Scientist: The site on small ribosomal subunit protein eS6 mixes acidic and basic side chains with hydrophobic patches and exposed backbone. How does a 71-residue minibinder satisfy all of these at once?

Target sequence: MFKVVIGDPKTGKSYQVELKEPSSRALLGKRIGDSFDGGLVGLPGYELQITGGTDKDGFPMRPDLPGPGHHRALLSGGPGYHPRKKGERRRKRVHGNVVAEDIRQINAKIVKYGEKPVEELLKPPEEKKQPQA

Starting binder: GDYEGSPEFEAKMEKFRQRMLQLQKDYIRELFEAGEREAAYLALKNFLMSSTFTKANKQDLLDHYLEGAAQ

Structure prediction before any mutation:
Amino acid sequence: MFKVVIGDPKTGKSYQVELKEPSSRALLGKRIGDSFDGGLVGLPGYELQITGGTDKDGFPMRPDLPGPGHHRALLSGGPGYHPRKKGERRRKRVHGNVVAEDIRQINAKIVKYGEKPVEELLKPPEEKKQPQA
Amino acid sequence: GDYEGSPEFEAKMEKFRQRMLQLQKDYIRELFEAGEREAAYLALKNFLMSSTFTKANKQDLLDHYLEGAAQ
């Protein structure tokens, strides 16, 4: 099961979709930069691109670190490390750029739009229903 | 070492690819058994869009899908 965070570049809004077993298997093996059909997340006609993610231990995926799994990597900056001094590097635990079973969250952005607006397709079906007289 | 292109990295990646390919084969078979033919197609499509899998991996899954679709 993945939490998929979908960014809409046109509106600046974000949406969350839970992708459960077994359909979540369709994203296994993809890497940052790969696209997938929006039908997986309730956006038929859309195409989304993976931009990052977070593993179950809380470590961020890095686009420049090949493969699945997390590693201790010597970082100069970017996901997982913000140096206090210019040029300072530290070994930090981060995740590679490939989606595997140890991922909790996948970040994606819309790169092709379908016919229906995202807000219509992903509107929470249980938005508060206020009893009306 | 364990860098992209090294023999050790490539062996690990090949094992990972084979495991994921088998998972997708099993998933597609289950979908056809459940009558979920559109979901099976979507699973194939998304695998083919991946940059991680080889041409041979993609052909293998396509052949598996076509067998299921013919049932």

Colleague: It sets two helices and a loop against that surface. All the structures and outcomes here are computed by a structure prediction model, so real binding may differ. Each variant is compared with the parent sequence, the best design up to that point.

Scientist: Will Ser51Gly, in the loop after the binder's second helix, let it engage the target more strongly?

Colleague: No, the prediction is weaker binding. Serine hydrogen-bonds to the target's Arg31 and Asp34. Glycine, lacking the hydroxyl, keeps only the backbone bond to Asp34.

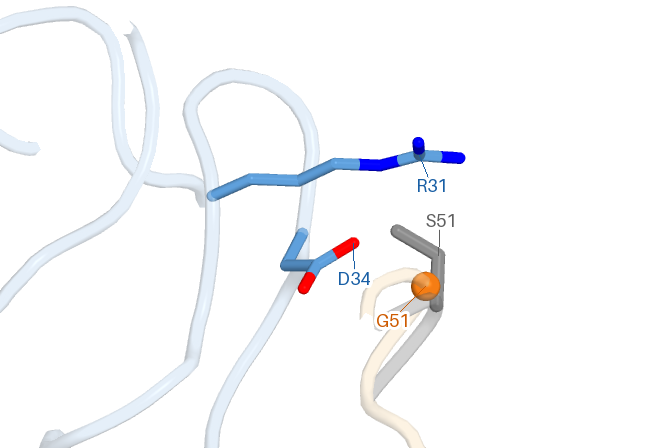
Ser51Gly beside the target's Arg31 and Asp34, with the old side chain in gray, the new in orange and target residues in blue. Throughout, dashed lines are the polar contacts of just the one model drawn; a bond that most other predictions lack is treated as absent in the text.

Scientist: Should Met20Ile, in the first helix, be considered a downgrade?

Colleague: No, it is modelled as essentially a lateral move. Both hydrophobic side chains rest against the target's Leu28, so the parent sequence stays.

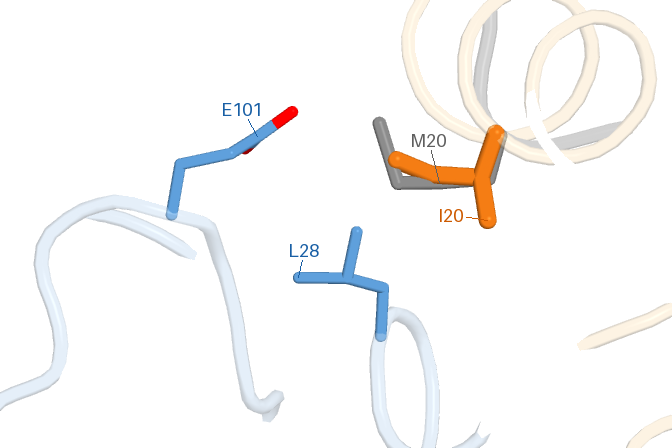
Met20Ile with the target's Leu28 and Glu101.

Scientist: I need a binder at least as good as the parent sequence. Does Asn46Asp, in the second helix, clear that bar?

Colleague: No, it is predicted to fall far short. Asparagine lies against the target's Phe36 and Leu40 and hydrogen-bonds with Lys30 and the Asp37 backbone. Aspartate trades all that for a salt bridge to Lys30, and the binder's Lys45 loses its bridge to Asp37.

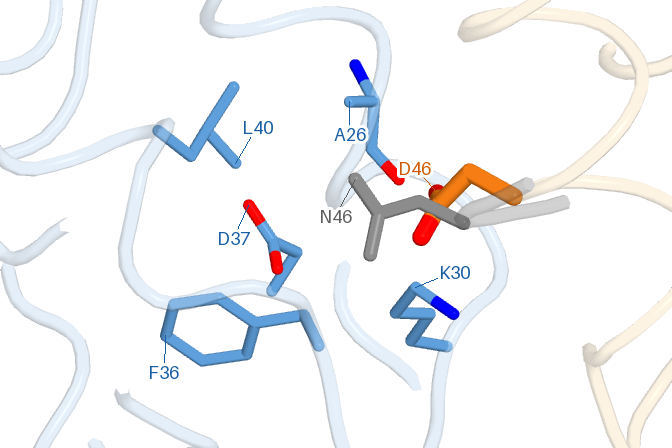
Asn46Asp among the target's Ala26, Lys30, Phe36, Asp37 and Leu40.

Scientist: Does Ser51Lys damage the interface?

Colleague: Yes, predicted binding suffers. Lysine leans on the target's Arg31 and Asp34 without replacing serine's side-chain hydrogen bonds. The binder's Ser50 gains a bond to Asp34, apparently too little compensation.

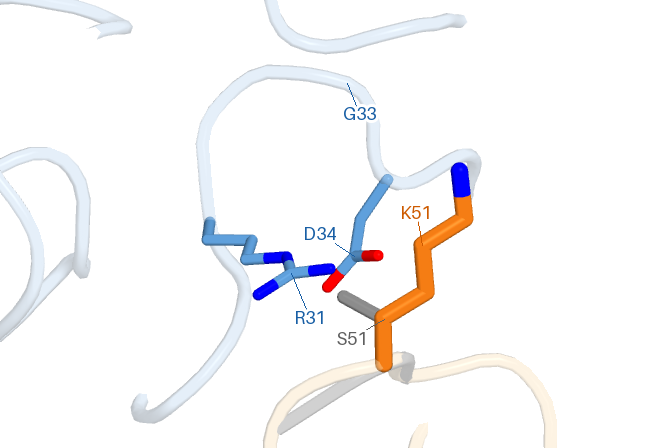
Ser51Lys with the target's Arg31, Gly33 and Asp34.

Scientist: Gln24Phe, in the first helix: good idea or bad idea?

Colleague: Good idea, as expected affinity rises. Glutamine's hydrogen bond to the backbone of the target's Arg25 goes, but the ring settles on Ala26 and Leu28, and the binder's Leu23 also reaches Leu28. Covering this nonpolar patch seems worth more than the bond. This variant becomes the parent sequence.

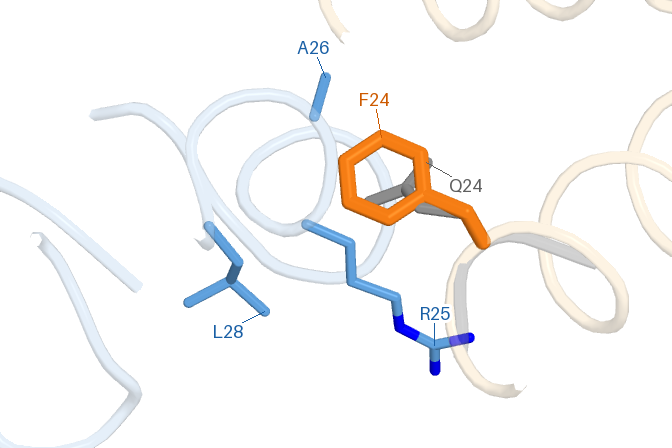
Gln24Phe with the target's Arg25, Ala26 and Leu28.

Scientist: What does Lys45Asp, in the second helix, do to binding?

Colleague: It weakens predicted binding drastically. Lysine forms a salt bridge with the target's Asp37, where aspartate would probably be repelled. The variant has no reliable modelled placement, so its contacts are uncertain.

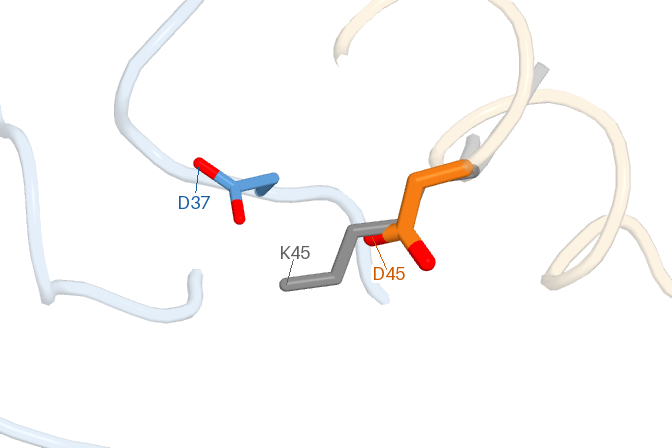
Lys45Asp near the target's Asp37, with the variant laid onto the parent's pose.

Scientist: Will Phe9Gly, early in the first helix, strengthen engagement?

Colleague: No, it is expected to weaken it. The ring covers the target's Pro66, while glycine makes no lasting contact and may also loosen the helix.

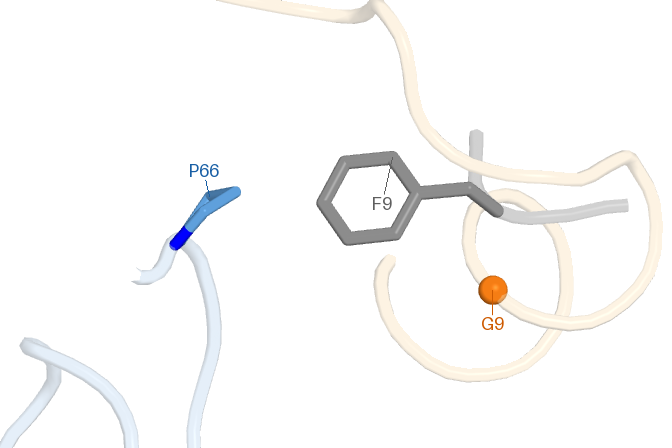
Phe9Gly beside the target's Pro66.

Scientist: Is Met49Ile, in the second helix, a downgrade?

Colleague: Yes, a large one in the prediction. Methionine stretches across the target's Ser35, Phe36 and Glu47, whereas isoleucine only grazes Lys30 and Ser35. The shorter, branched chain probably cannot follow that surface.

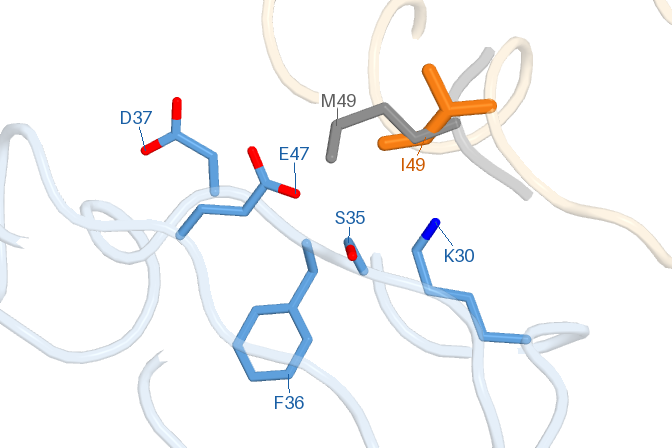
Met49Ile with the target's Lys30, Ser35, Phe36, Asp37 and Glu47.

Scientist: Does Phe53Ile, in the loop after the second helix, at least match the parent sequence?

Colleague: No, modelled binding is far weaker. The flat ring lies on the target's Gly29, and isoleucine finds no stable hold. Other contacts shift too: the binder's Met20 and Thr52 meet Gly29, while its Phe24 leaves the target's Ala26 and its Glu30 loses a salt bridge to Arg25.

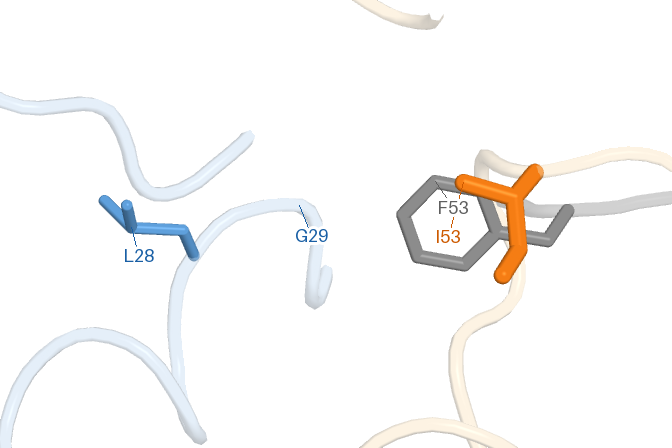
Phe53Ile with the target's Leu28 and Gly29.

Scientist: Does Leu42Asn, in the second helix, harm the interface?

Colleague: Yes, predicted binding suffers badly. Leucine sits against the target's Asp37 and Gly39. Polar asparagine keeps no consistent contact, suggesting that this spot needs nonpolar bulk.

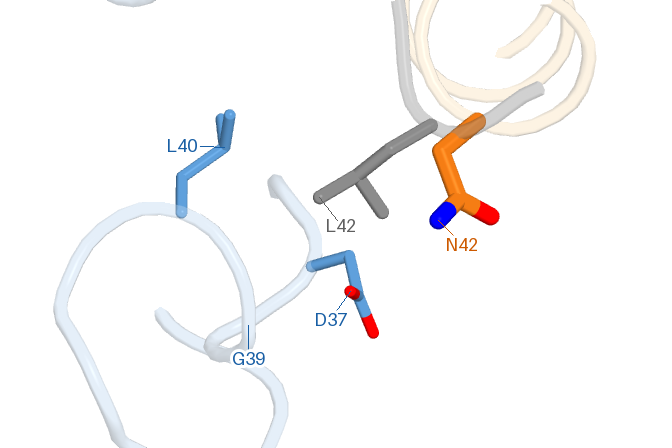
Leu42Asn with the target's Asp37, Gly39 and Leu40.

Scientist: Is Phe24Thr a good or bad idea?

Colleague: Bad, with a steep drop in computed affinity. Threonine seems too small to cover the target's Ala26 and Leu28 as the ring does, and the binder's Leu23 loses Leu28 as well.

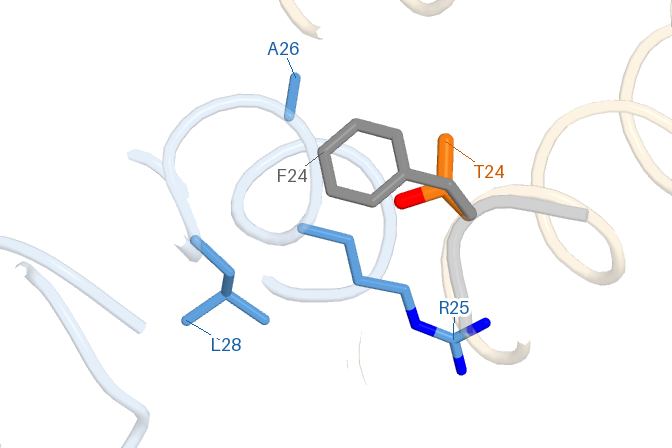
Phe24Thr with the target's Arg25, Ala26 and Leu28.

Scientist: What does Leu42Ile do?

Colleague: It weakens predicted binding, though less than asparagine. Isoleucine touches the target's Leu40 in place of Asp37 and Gly39. It is just as hydrophobic as leucine, so shape appears to matter too.

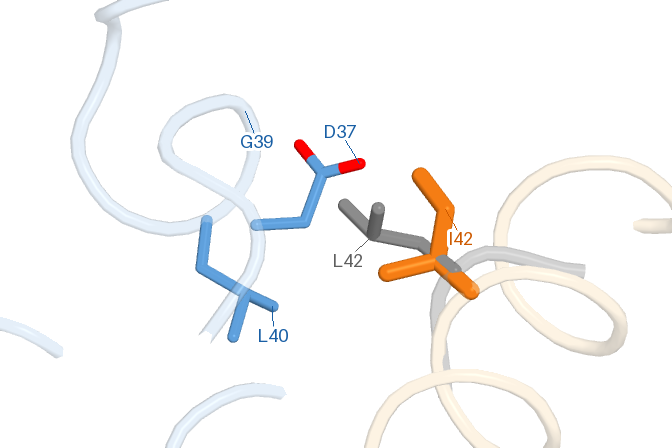
Leu42Ile with the target's Asp37, Gly39 and Leu40.

Scientist: Will Leu23Lys, in the first helix, give a stronger hold?

Colleague: No, a weaker one is expected. Lysine gains a salt bridge to the target's Glu101 but abandons leucine's contacts with Arg25 and Leu28. An ion pair that probably stays wet may not repay the lost packing.

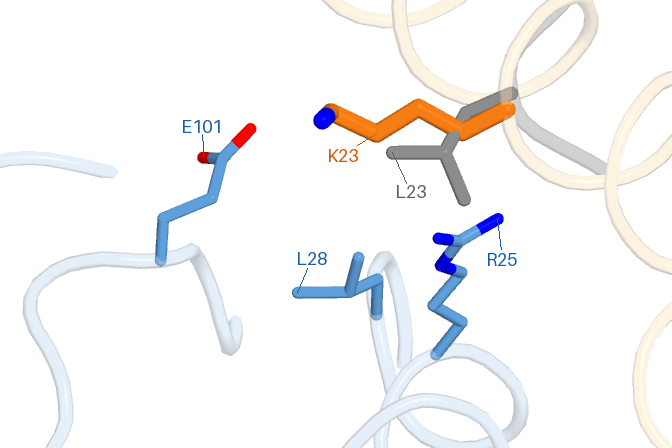
Leu23Lys with the target's Arg25, Leu28 and Glu101.

Scientist: Should Asn46Glu count as a downgrade?

Colleague: No, it is a predicted upgrade. Glutamate keeps asparagine's contacts with the target's Lys30, Phe36, Leu40 and Asp37 backbone, reaches Ala26 and adds a salt bridge to Lys30, despite the like charge of Asp37 nearby. Aspartate also makes that bridge, on an earlier parent, so the extra methylene probably lets glutamate pair and pack together. This becomes the parent sequence.

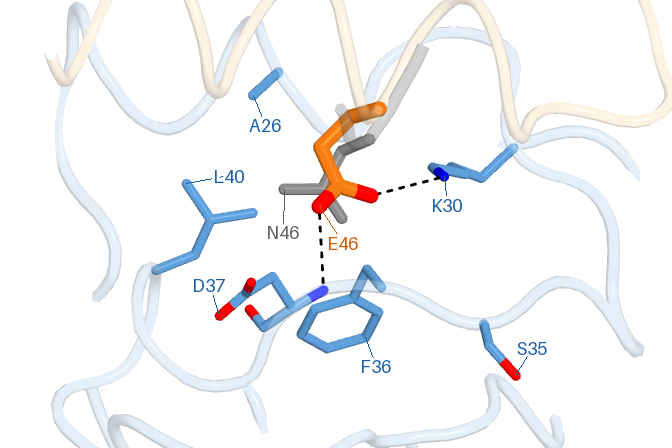
Asn46Glu among the target's Ala26, Lys30, Ser35, Phe36, Asp37 and Leu40.

Scientist: Does Phe53Tyr clear the bar set by the parent sequence?

Colleague: Yes, it matches it in the prediction. The ring still covers the target's Gly29, and the hydroxyl's new bond to the Leu28 backbone brings no clear gain. The parent keeps phenylalanine.

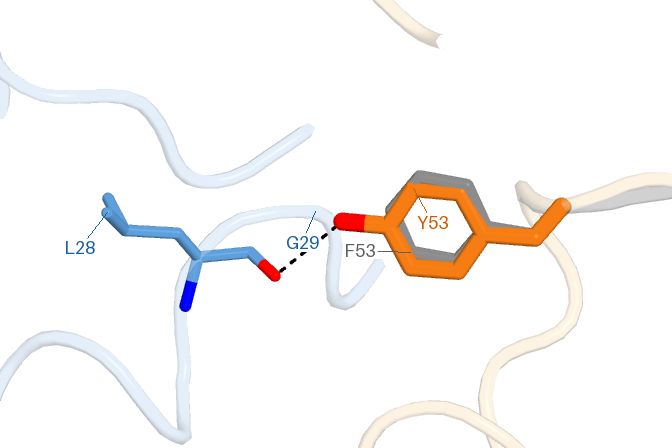
Phe53Tyr with the target's Leu28 and Gly29.

Scientist: Does Glu46Arg damage the interface?

Colleague: Yes, severely, by the prediction. No dependable pose emerges, so the reason is an inference: a bulky cation replaces the partner of the target's Lys30 and may crowd Phe36 and Leu40.

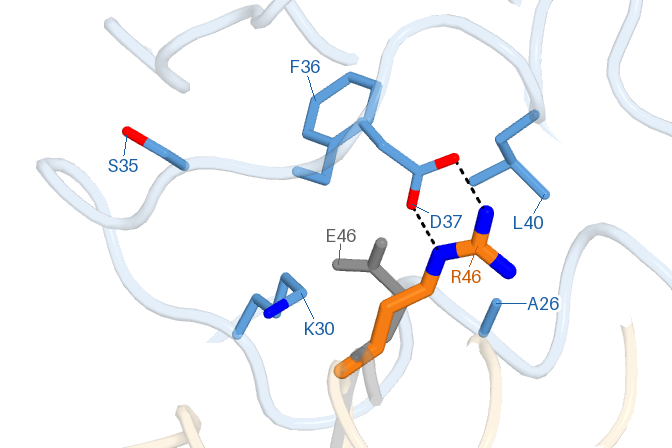
Glu46Arg among the target's Ala26, Lys30, Ser35, Phe36, Asp37 and Leu40.

Scientist: Lys45Ser: good idea or bad?

Colleague: Bad, as expected binding drops sharply. Short, neutral serine cannot replace the salt bridge to the target's Asp37. The binder's Glu46 and Met49 also lose touch with the target's Ala26 and Ser35, respectively.

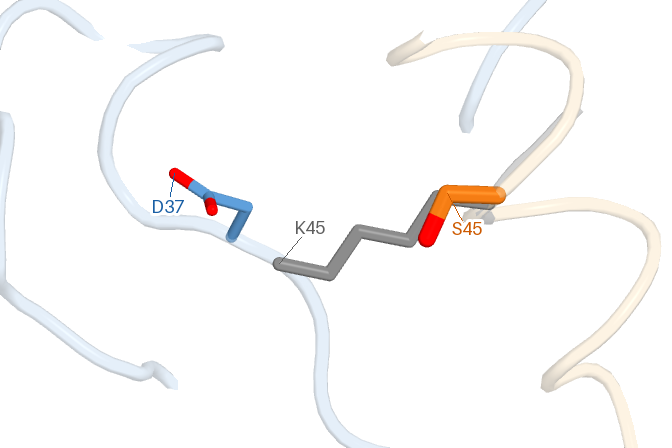
Lys45Ser beside the target's Asp37.

Scientist: And what does Lys45Tyr do?

Colleague: It greatly weakens modelled binding. Tyrosine has size but no charge, and it makes no persistent contact with the target's Asp37 or its neighbors. Taken with aspartate and serine, this suggests that lysine's positive charge is what counts.

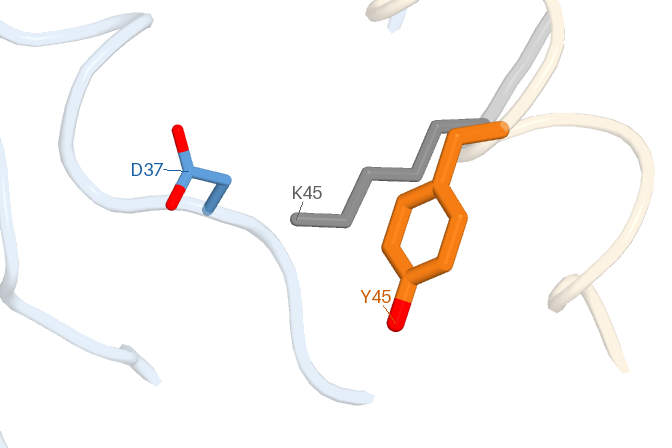
Lys45Tyr beside the target's Asp37.

Scientist: Will Tyr27Phe, in the first helix, let the binder engage more strongly?

Colleague: No, about as strongly, in the prediction. The hydrogen bond to the backbone of the target's Pro22 disappears, but the ring stays on Pro22 and Arg25 and adds Ala26. The binder's Ser51 and Thr52 also lose bonds to the target's Arg31, and the contacts don't explain why that costs so little. The parent keeps tyrosine.

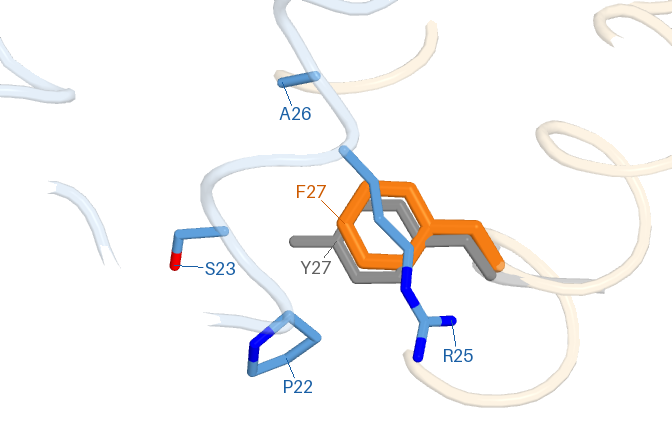
Tyr27Phe with the target's Pro22, Ser23, Arg25 and Ala26.

Scientist: Which design is best overall?

Colleague: The one carrying Gln24Phe and Asn46Glu. It is predicted to bind far better than the starting binder, with a confidently modelled interface.

Final binder: GDYEGSPEFEAKMEKFRQRMLQLFKDYIRELFEAGEREAAYLALKEFLMSSTFTKANKQDLLDHYLEGAAQ

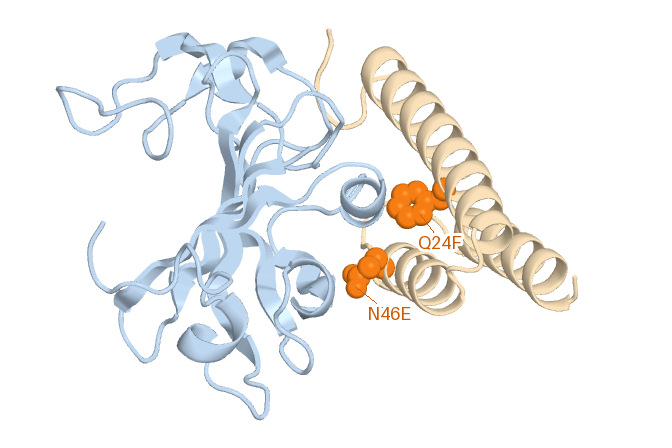
The whole final complex, with the target in pale blue, the binder in pale orange and the side chains that differ from the start as orange spheres.

Scientist: So what does this target want from a binder?

Colleague: Along the binder's first helix, the predictions favor nonpolar cover: Phe9 on the target's Pro66, methionine or isoleucine at 20 and Leu23 on its Leu28, Phe24 across its Ala26 and Leu28, and either aromatic ring at 27 against its Pro22 and Arg25.

On the second helix, they favor charges with enough reach, Lys45 for the target's Asp37 and Glu46 for its Lys30, flanked by the binder's Leu42 and Met49. In the loop, they favor serine at 51 for the target's Arg31 and Asp34, and phenylalanine or tyrosine at 53 over its Gly29.

They argue against removing the positive charge at binder position 45, placing aspartate or arginine at 46, shrinking the rings at 9, 24 or 53, and using isoleucine at 42 or 49. Salt bridges gained at the expense of packing, as with Leu23Lys and Asn46Asp, lower predicted affinity here.